# Fitting a nanobody to a mixed surface on TusB

How does a binder grip a surface where opposite charges lie among greasy side chains? Hydrophobic patches call for a close fit, yet a charge that attracts one target residue may repel its neighbor. This is the problem posed by our site on TusB, a sulfurtransferase complex subunit from Acinetobacter.

The target sequence: MSTLFLIQSDFAATPHILNKLQSLYMQDDFIILMGEAVQFITDAFLQTLNKIYLLETDCDTLMNLDIKNIEIIQYQDFAKLCIQHTRCISLK

The starting nanobody: QVQLVESGGGLVQAGDSLRLSCAASGRTISVYDMGWFRQALGKEREFVAVIKGVTDRTYYTDSVKGRFTISRDNAKNTVYLQMNSLKPEDTAVYYCARERRGTVVYYDSEEGYNYWGQGTQVTVSS

The two are predicted to dock like this:
């Protein structure tokens, strides 16, 4: 069973939260970066993964992206991810 | 564990249509990217199409754009490949695959997938 990780930490906490994520992450897990955490998309661990989800509303105002491993989603997509995972962990 | 079983292949004439099915069992394919690859005799297996698991966006190799359509039915846990205007060059064994998450490899590479079907033969005569 895969885990859905919601990374909702503020700017100051996000480096520590990403270290924690790395220790918990297993192959096939899903990651959504939200809010201020989106600014850390270039983190070394995150860049080893083939896909990280970002909400459209967080993306356009925060980053000038040329990053290949993101998939921009809408709230309906976010809901789909949440419904499909029995284990959902918010890190903040 | 997910098992993938392709069906719908066969012998057809150029210009005909076929619809391939990929039935998944064991685990859901919902939220996972699903792809079709093909391997012609004596050639390497090549990417054909992908449907993204969350957004349902689709991408195709150039030689099939406008002719092939990938779709999914999550209620039936099944992926389809509608192949129109078939050409002799489309002759191949077609494989369905489910994405491997947690690697840097992308949707158009075999290494981006860790569950594969046995394949179904499509033969297009001129």
């Amino acid at each position: 069973m895969s885990t859905l990780f919601l990374i909702q930490s503020d700017f100051a906490a996000t480096p520590h939260i990403l270290n924690k994520l790395q220790s918990l992450y297993m192959q096939d897990d899903f990651i959504i970066l939200m809010g201020e955490a989106v600014q850390f998309i270039t983190d070394a661990f995150l860049q080893t993964l083939n896909k990280i989800y970002l909400l459209e509303t967080d993306c356009d105002t925060l980053m000038n992206l040329d990053i290949k491993n993101i998939e921009i989603i809408q709230y309906q997509d976010f809901a789909k991810l949440c419904i499909q995972h029995t284990r959902c962990i918010s890190l903040k | 564990q997910v098992q993938l079983v392709e069906s719908g292949g066969g012998l057809v004439q150029a210009g005909d249509s076929l619809r391939l099915s990929c039935a998944a069992s064991g685990r859901t394919i919902s939220v996972y990217d699903m792809g079709w690859f093909r391997q012609a005799l004596g050639k390497e297996r090549e990417f054909v199409a992908v449907i993204k698991g969350v957004t349902d966006r689709t991408y195709y190799t150039d030689s099939v754009k406008g002719r092939f359509t990938i779709s999914r039915d999550n209620a039936k846990n099944t992926v389809y490949l509608q192949m129109n205007s078939l050409k002799p060059e489309d002759t191949a064994v077609y494989y369905c695959a489910r994405e491997r998450r947690g690697t840097v490899v992308y949707y158009d590479s075999e290494e981006g997938y860790n569950y594969w079907g046995q394949g179904t033969q499509v033969t297009v005569s001129s």

Numbering is sequential along each chain and follows no antibody scheme. All structures and binding effects here are computed, and none is measured.

At the start, the binder's CDR1 loop rests on target Phe30 and a helical patch around Leu81. CDR2 meets that patch and Glu71, while CDR3 runs past Asn50 and Lys51. Each variant is built on, and compared with, the best design so far, which we call the working design.

## 1. Position 106

Introduced into the binder, tyrosine 106 to phenylalanine gives a predicted affinity that is essentially conserved. Either ring at this CDR3 position packs against target Lys68, so the hydroxyl appears to add little. The working design keeps tyrosine.

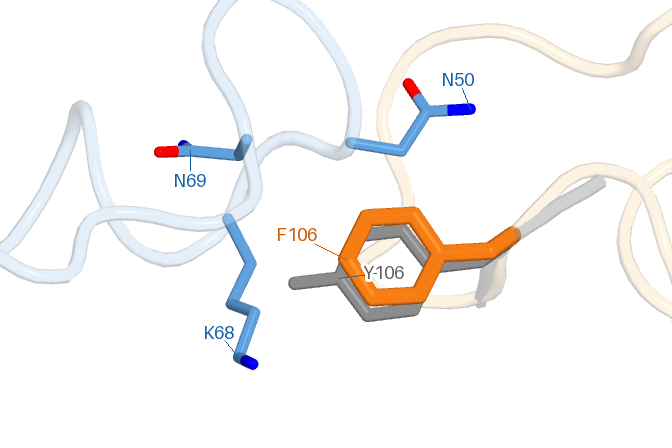
Tyrosine 106 (gray) to phenylalanine (orange), with target Asn50, Lys68 and Asn69 in blue. The close-ups each come from a single predicted structure, whose polar contacts are dashed; only those that persist from model to model count as bonds in the text.

## 2. Position 99

Note: glutamate 99 to glutamine is expected to weaken the complex greatly. This CDR3 glutamate forms a salt bridge with target Lys51, and the variant has no reliable modelled pose. Glutamine keeps the size but drops the charge, suggesting that negative charge near Lys51 matters. Glutamate stays.

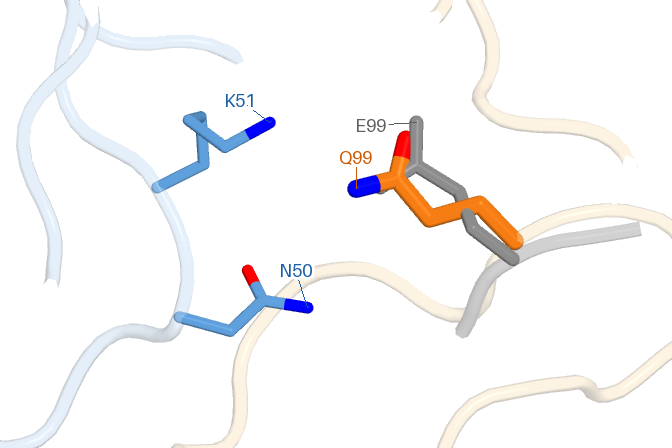
Glutamate 99 to glutamine, with target Asn50 and Lys51.

## 3. Positions 30, 32 and 54

Think of serine 30 to asparagine, tyrosine 32 to threonine and valine 54 to threonine, together, as a large downgrade to predicted binding. In CDR1, Ser30 touches target Gln84 and Tyr32 lies against Phe30; in CDR2, Val54 nestles against target Tyr53, Asp77 and Leu81. No trustworthy pose remains. Lost hydrophobic packing is a plausible cause, but we cannot single out a replacement, and none is kept.

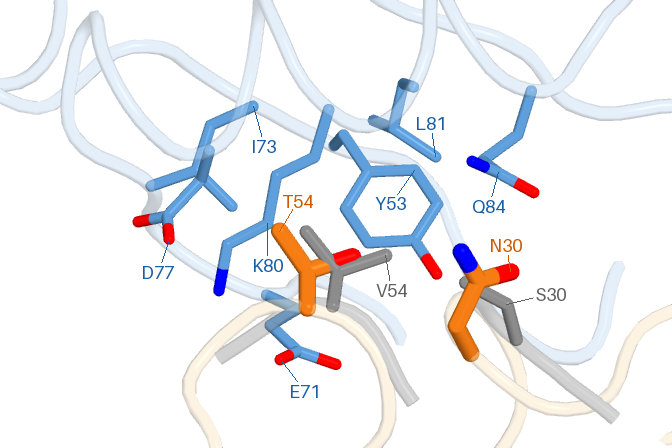
Valine 54 to threonine and serine 30 to asparagine, with target residues including Tyr53, Leu81 and Gln84.

## 4. Positions 54, 56 and 103

Introduced together, valine 54 to tyrosine, aspartate 56 to glutamate and threonine 103 to tryptophan give a severely compromised predicted affinity. Besides the packing of Val54, the working design has a salt bridge from Asp56 in CDR2 to target Lys80, and a backbone hydrogen bond from Thr103 in CDR3 to target Asn50. The variant cannot be placed with confidence and is dropped. Every side chain grows, so crowding is possible, though we cannot say where.

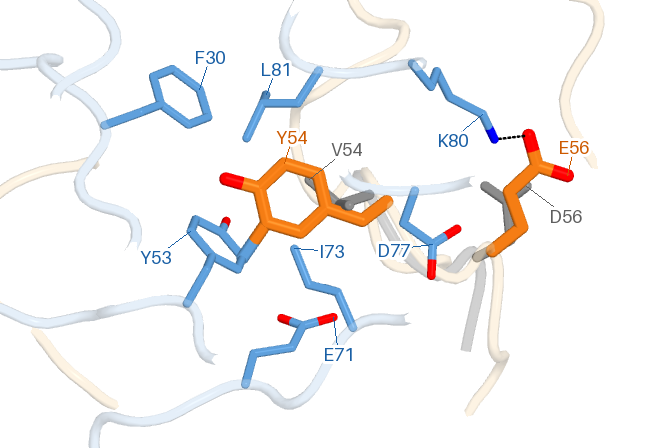
Valine 54 to tyrosine and aspartate 56 to glutamate, with target residues including Tyr53, Lys80 and Leu81.

## 5. Position 54

Note: valine 54 to isoleucine is expected to weaken the complex. Isoleucine is also branched and hydrophobic, and only one carbon larger, yet the pose becomes uncertain. We infer that the space beside target Tyr53, Asp77 and Leu81 is a close fit for valine, which stays.

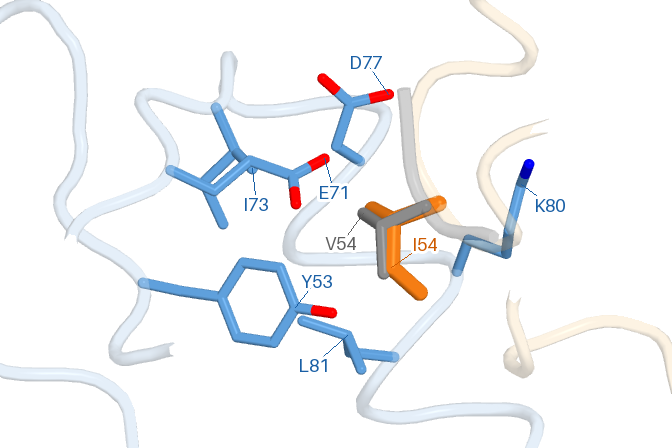
Valine 54 to isoleucine, with target residues including Tyr53, Asp77 and Leu81.

## 6. Position 105

Think of valine 105 to phenylalanine as an upgrade to predicted binding. Where this CDR3 valine only grazes target Asn50, phenylalanine hydrogen-bonds to it through the backbone. Binder Arg101 gains packing against Lys51, and Tyr106 against Asn50. In exchange, binder Gly53 loses its hydrogen bond to Lys80, and Arg98 its salt bridge to Asp28. The ring itself has no evident partner, so it may help by shaping the loop. Phe105 enters the working design.

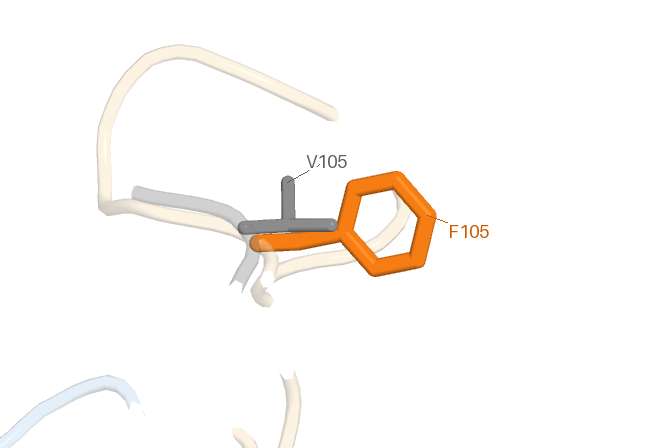
Valine 105 to phenylalanine, with no target residue close enough to draw.

## 7. Positions 30, 32 and 106

Introduced together, serine 30 to threonine, tyrosine 32 to arginine and tyrosine 106 to phenylalanine give an improved predicted affinity. Thr30 still touches target Gln84, and Phe106 retains the packing against Asn50, Lys68 and Asn69. Arg32 keeps the contact with Phe30 while adding a hydrogen bond to Ser2 and a salt bridge to Asp28, although binder Arg101 gives up hydrogen bonds to Asp28 and Lys51.

Arginine suits such a spot, with a stem that can lie on a ring and a tip that can reach an acid. This variant cannot apportion the credit, however, and all three replacements are carried forward.

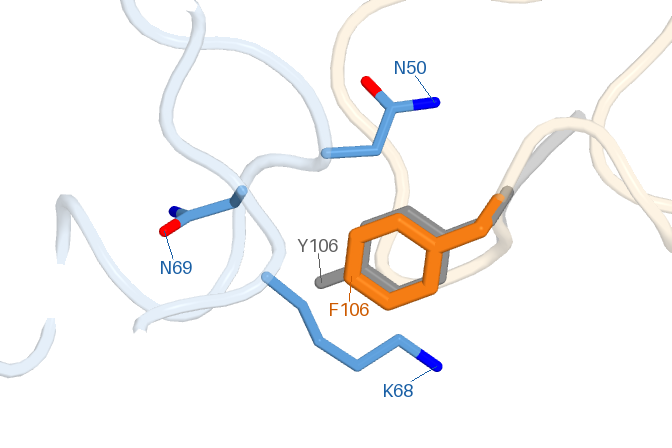
Tyrosine 106 to phenylalanine, with target Asn50, Lys68 and Asn69.

## 8. Positions 32, 33 and 106

Note: arginine 32 to serine, aspartate 33 to alanine and phenylalanine 106 to tyrosine are together expected to weaken the complex sharply. No dependable pose emerges. The CDR1 replacements remove the charges that pair Arg32 with target Asp28 and Asp33 with target Lys51. They are likelier causes than the tyrosine, which is tolerated in earlier designs, but nothing is isolated here. The working design stands.

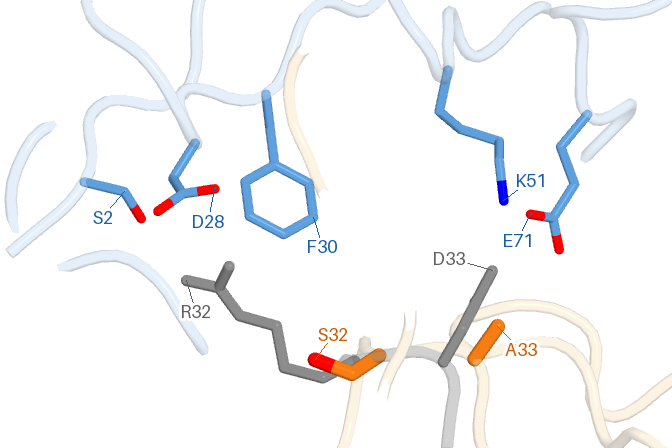
Arginine 32 to serine and aspartate 33 to alanine, with target Ser2, Asp28, Phe30, Lys51 and Glu71.

## 9. Position 33

Think of aspartate 33 to tryptophan as a major downgrade to predicted binding. Aspartate bridges to target Lys51, despite sitting near the like-charged Glu71. Tryptophan leaves no convincing pose, perhaps through lost charge, added bulk or both. Aspartate is retained.

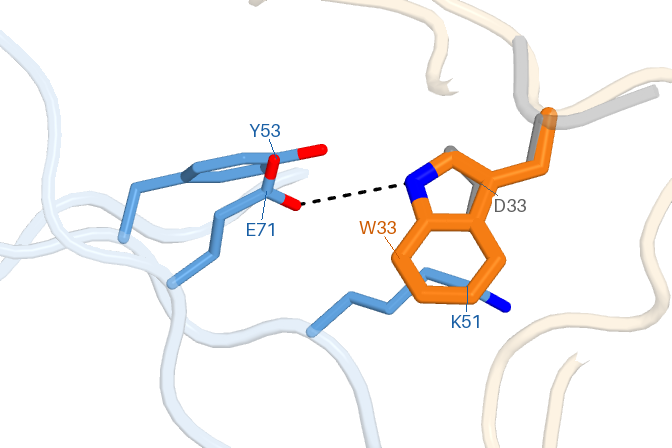
Aspartate 33 to tryptophan, with target Lys51, Tyr53 and Glu71.

## 10. Position 103

Introduced into the binder, threonine 103 to tyrosine gives a predicted affinity that is badly compromised. Tyrosine keeps the backbone bond to target Asn50, adds further bonding there, and both packs against and hydrogen-bonds to Gln27. Binder Thr55 also gains contact with Glu71, while Phe106 loses its packing against Asn50. These contacts do not explain so large a loss, a reminder that a busier interface need not be a better one. Threonine stays.

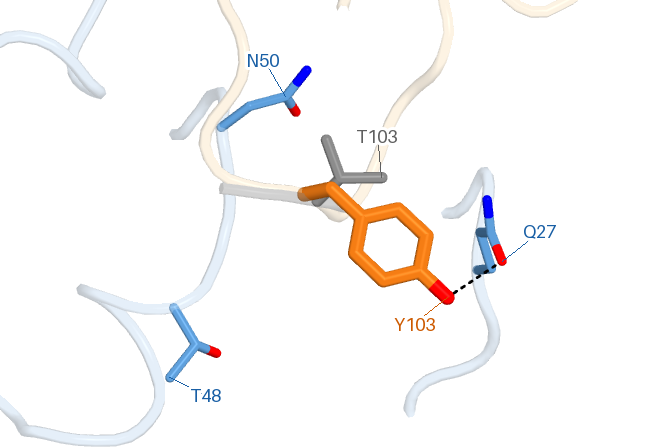
Threonine 103 to tyrosine, with target Gln27, Thr48 and Asn50.

## 11. Position 106

Note: phenylalanine 106 to valine is expected to weaken the complex substantially. The ring lies across target Asn50, Lys68 and Asn69, whereas valine makes no lasting contact. Binder Arg101 also loses its hold on target Lys51 and Tyr53, though Thr55 gains a hydrogen bond to Glu71. Hydrophobicity without reach seems insufficient, and the ring is kept.

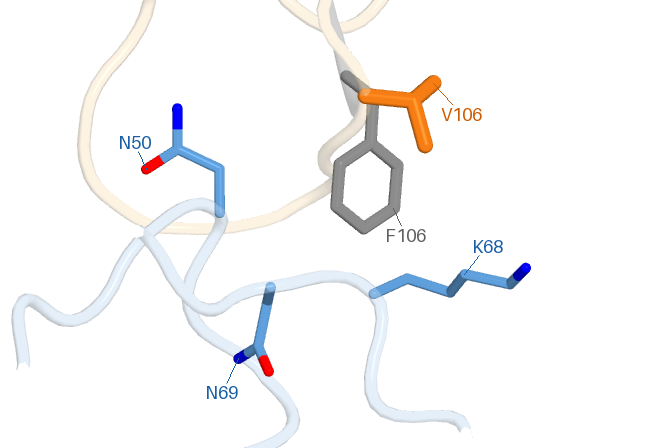
Phenylalanine 106 to valine, with target Asn50, Lys68 and Asn69.

## 12. Positions 54, 103 and 106

Think of valine 54 to isoleucine, threonine 103 to glycine and phenylalanine 106 to glycine, combined, as a steep downgrade to predicted binding. The pose is unresolved. Isoleucine is already unfavorable alone, the ring against target Lys68 is gone, and the glycines may loosen the backbone that follows Asn50. Any of these could contribute, and none is adopted.

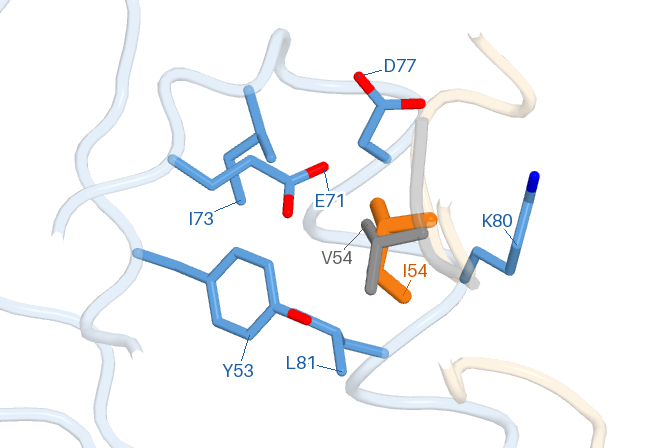
Valine 54 to isoleucine, with target residues including Tyr53, Asp77 and Leu81.

## 13. Position 106

Introduced into the binder, phenylalanine 106 to asparagine gives a heavily compromised predicted affinity. Like valine, asparagine fails to stay in touch with the target. Binder Thr103 and Phe105 lose their backbone bonds to Asn50, while Arg32 gains a bond to the backbone of Asp28. The ring, which we retain, may therefore brace the surrounding loop as well as supply packing.

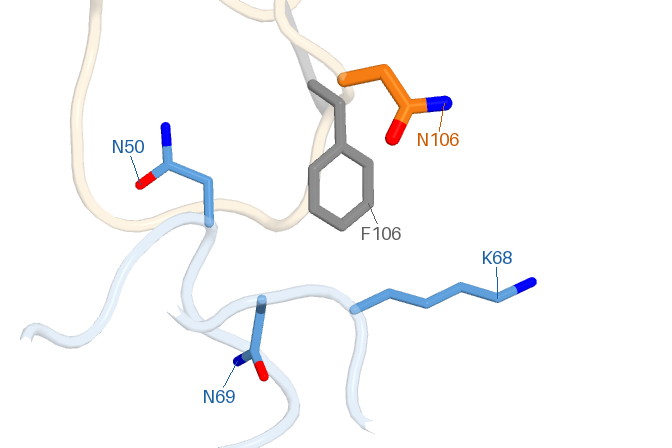
Phenylalanine 106 to asparagine, with target Asn50, Lys68 and Asn69.

## 14. Position 105

Note: phenylalanine 105 to asparagine is expected to weaken the complex. The backbone bond to target Asn50 survives, and binder Asp108 even gains a salt bridge to Lys68, so the contacts do not account for the result. Phenylalanine outperforms both valine and asparagine here, possibly through its effect on loop shape, and it stays.

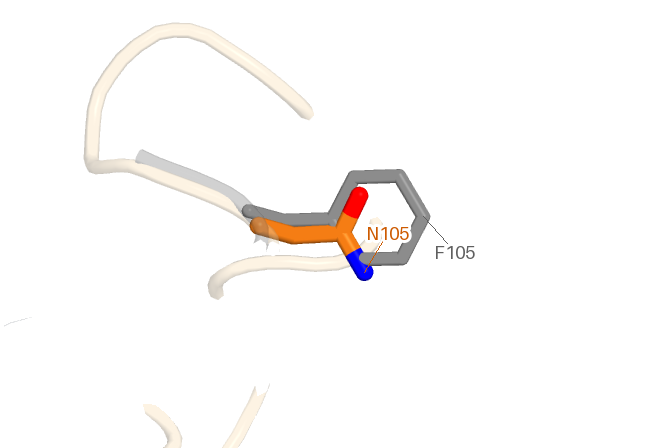
Phenylalanine 105 to asparagine, with no target residue near enough to draw.

## 15. Position 52

Think of lysine 52 to glutamate as an upgrade to predicted binding. This CDR2 lysine bridges to target Glu71 but sits near the positive Lys51. Glutamate reverses the arrangement, bridging to Lys51 and packing against Glu71 despite their shared charge. Binder Thr55 gains hydrogen bonds and packing with Glu71, while Glu99 loses its bridge to Lys51.

We infer that satisfying Lys51 is the better trade, especially when a neutral neighbor can attend to Glu71. Glu52 joins the working design.

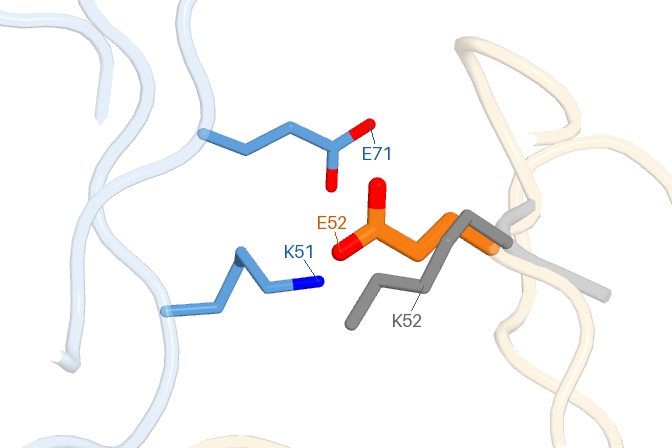
Lysine 52 to glutamate, with target Lys51 and Glu71.

## 16. Position 32

Introduced into the binder, arginine 32 to tyrosine gives a predicted affinity that is severely compromised. Tyrosine preserves the contacts with target Ser2 and Phe30 but cannot form the salt bridge to Asp28. Binder Arg98 and Arg101 bond to Asp28 instead, and Gly53 to Lys80, while Arg101 loses packing against Lys51 and Tyr53 and Phe105 loses its bond to Asn50. This single replacement supports a real contribution from Arg32, probably through its charge. Arginine stays.

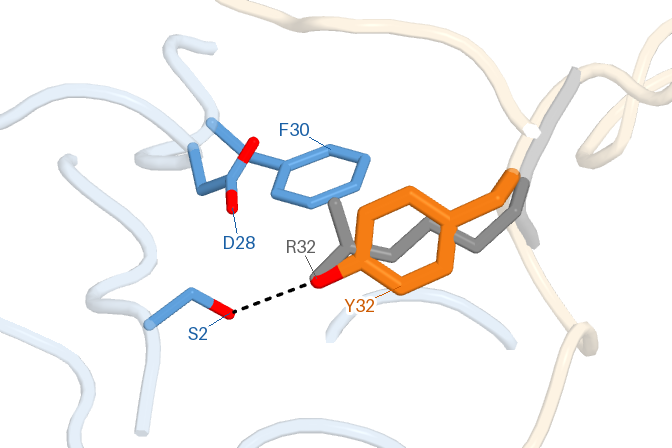
Arginine 32 to tyrosine, with target Ser2, Asp28 and Phe30.

## The resulting design

Variant 15 is the best overall, with a confidently modelled interface and predicted binding far better than at the start. It carries Thr30, Arg32, Glu52, Phe105 and Phe106.

Its sequence: QVQLVESGGGLVQAGDSLRLSCAASGRTITVRDMGWFRQALGKEREFVAVIEGVTDRTYYTDSVKGRFTISRDNAKNTVYLQMNSLKPEDTAVYYCARERRGTVFFYDSEEGYNYWGQGTQVTVSS

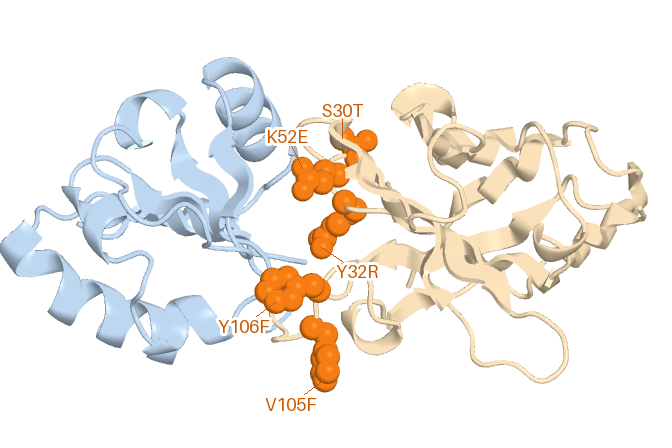
The final complex, with the target in pale blue, the binder in pale orange and side chains that differ from the start as orange spheres.

## What this target wants

The predictions favor acids around target Lys51, supplied by binder Asp33 and Glu52, with Thr55 hydrogen-bonding to Glu71. Glu99 matters in the starting design, although its bridge is absent from the final one. Facing target Asp28 and Phe30, they favor arginine at binder position 32, which offers charge and packing together.

At the helical patch, binder Val31 and Val54 pack against target Leu81 and its neighbors, and valine is preferred to every alternative tried at 54. In CDR3, Arg101 lies across target Asp28, Phe30, Lys51 and Tyr53, and the nearby backbone bonds to Thr48 and Asn50. Here the models favor threonine at 103, phenylalanine at 105 and an aromatic ring at 106.

They argue against added bulk at 33, 54 or 103, smaller side chains at 105 or 106, and removing the charges that face target Asp28 and Lys51.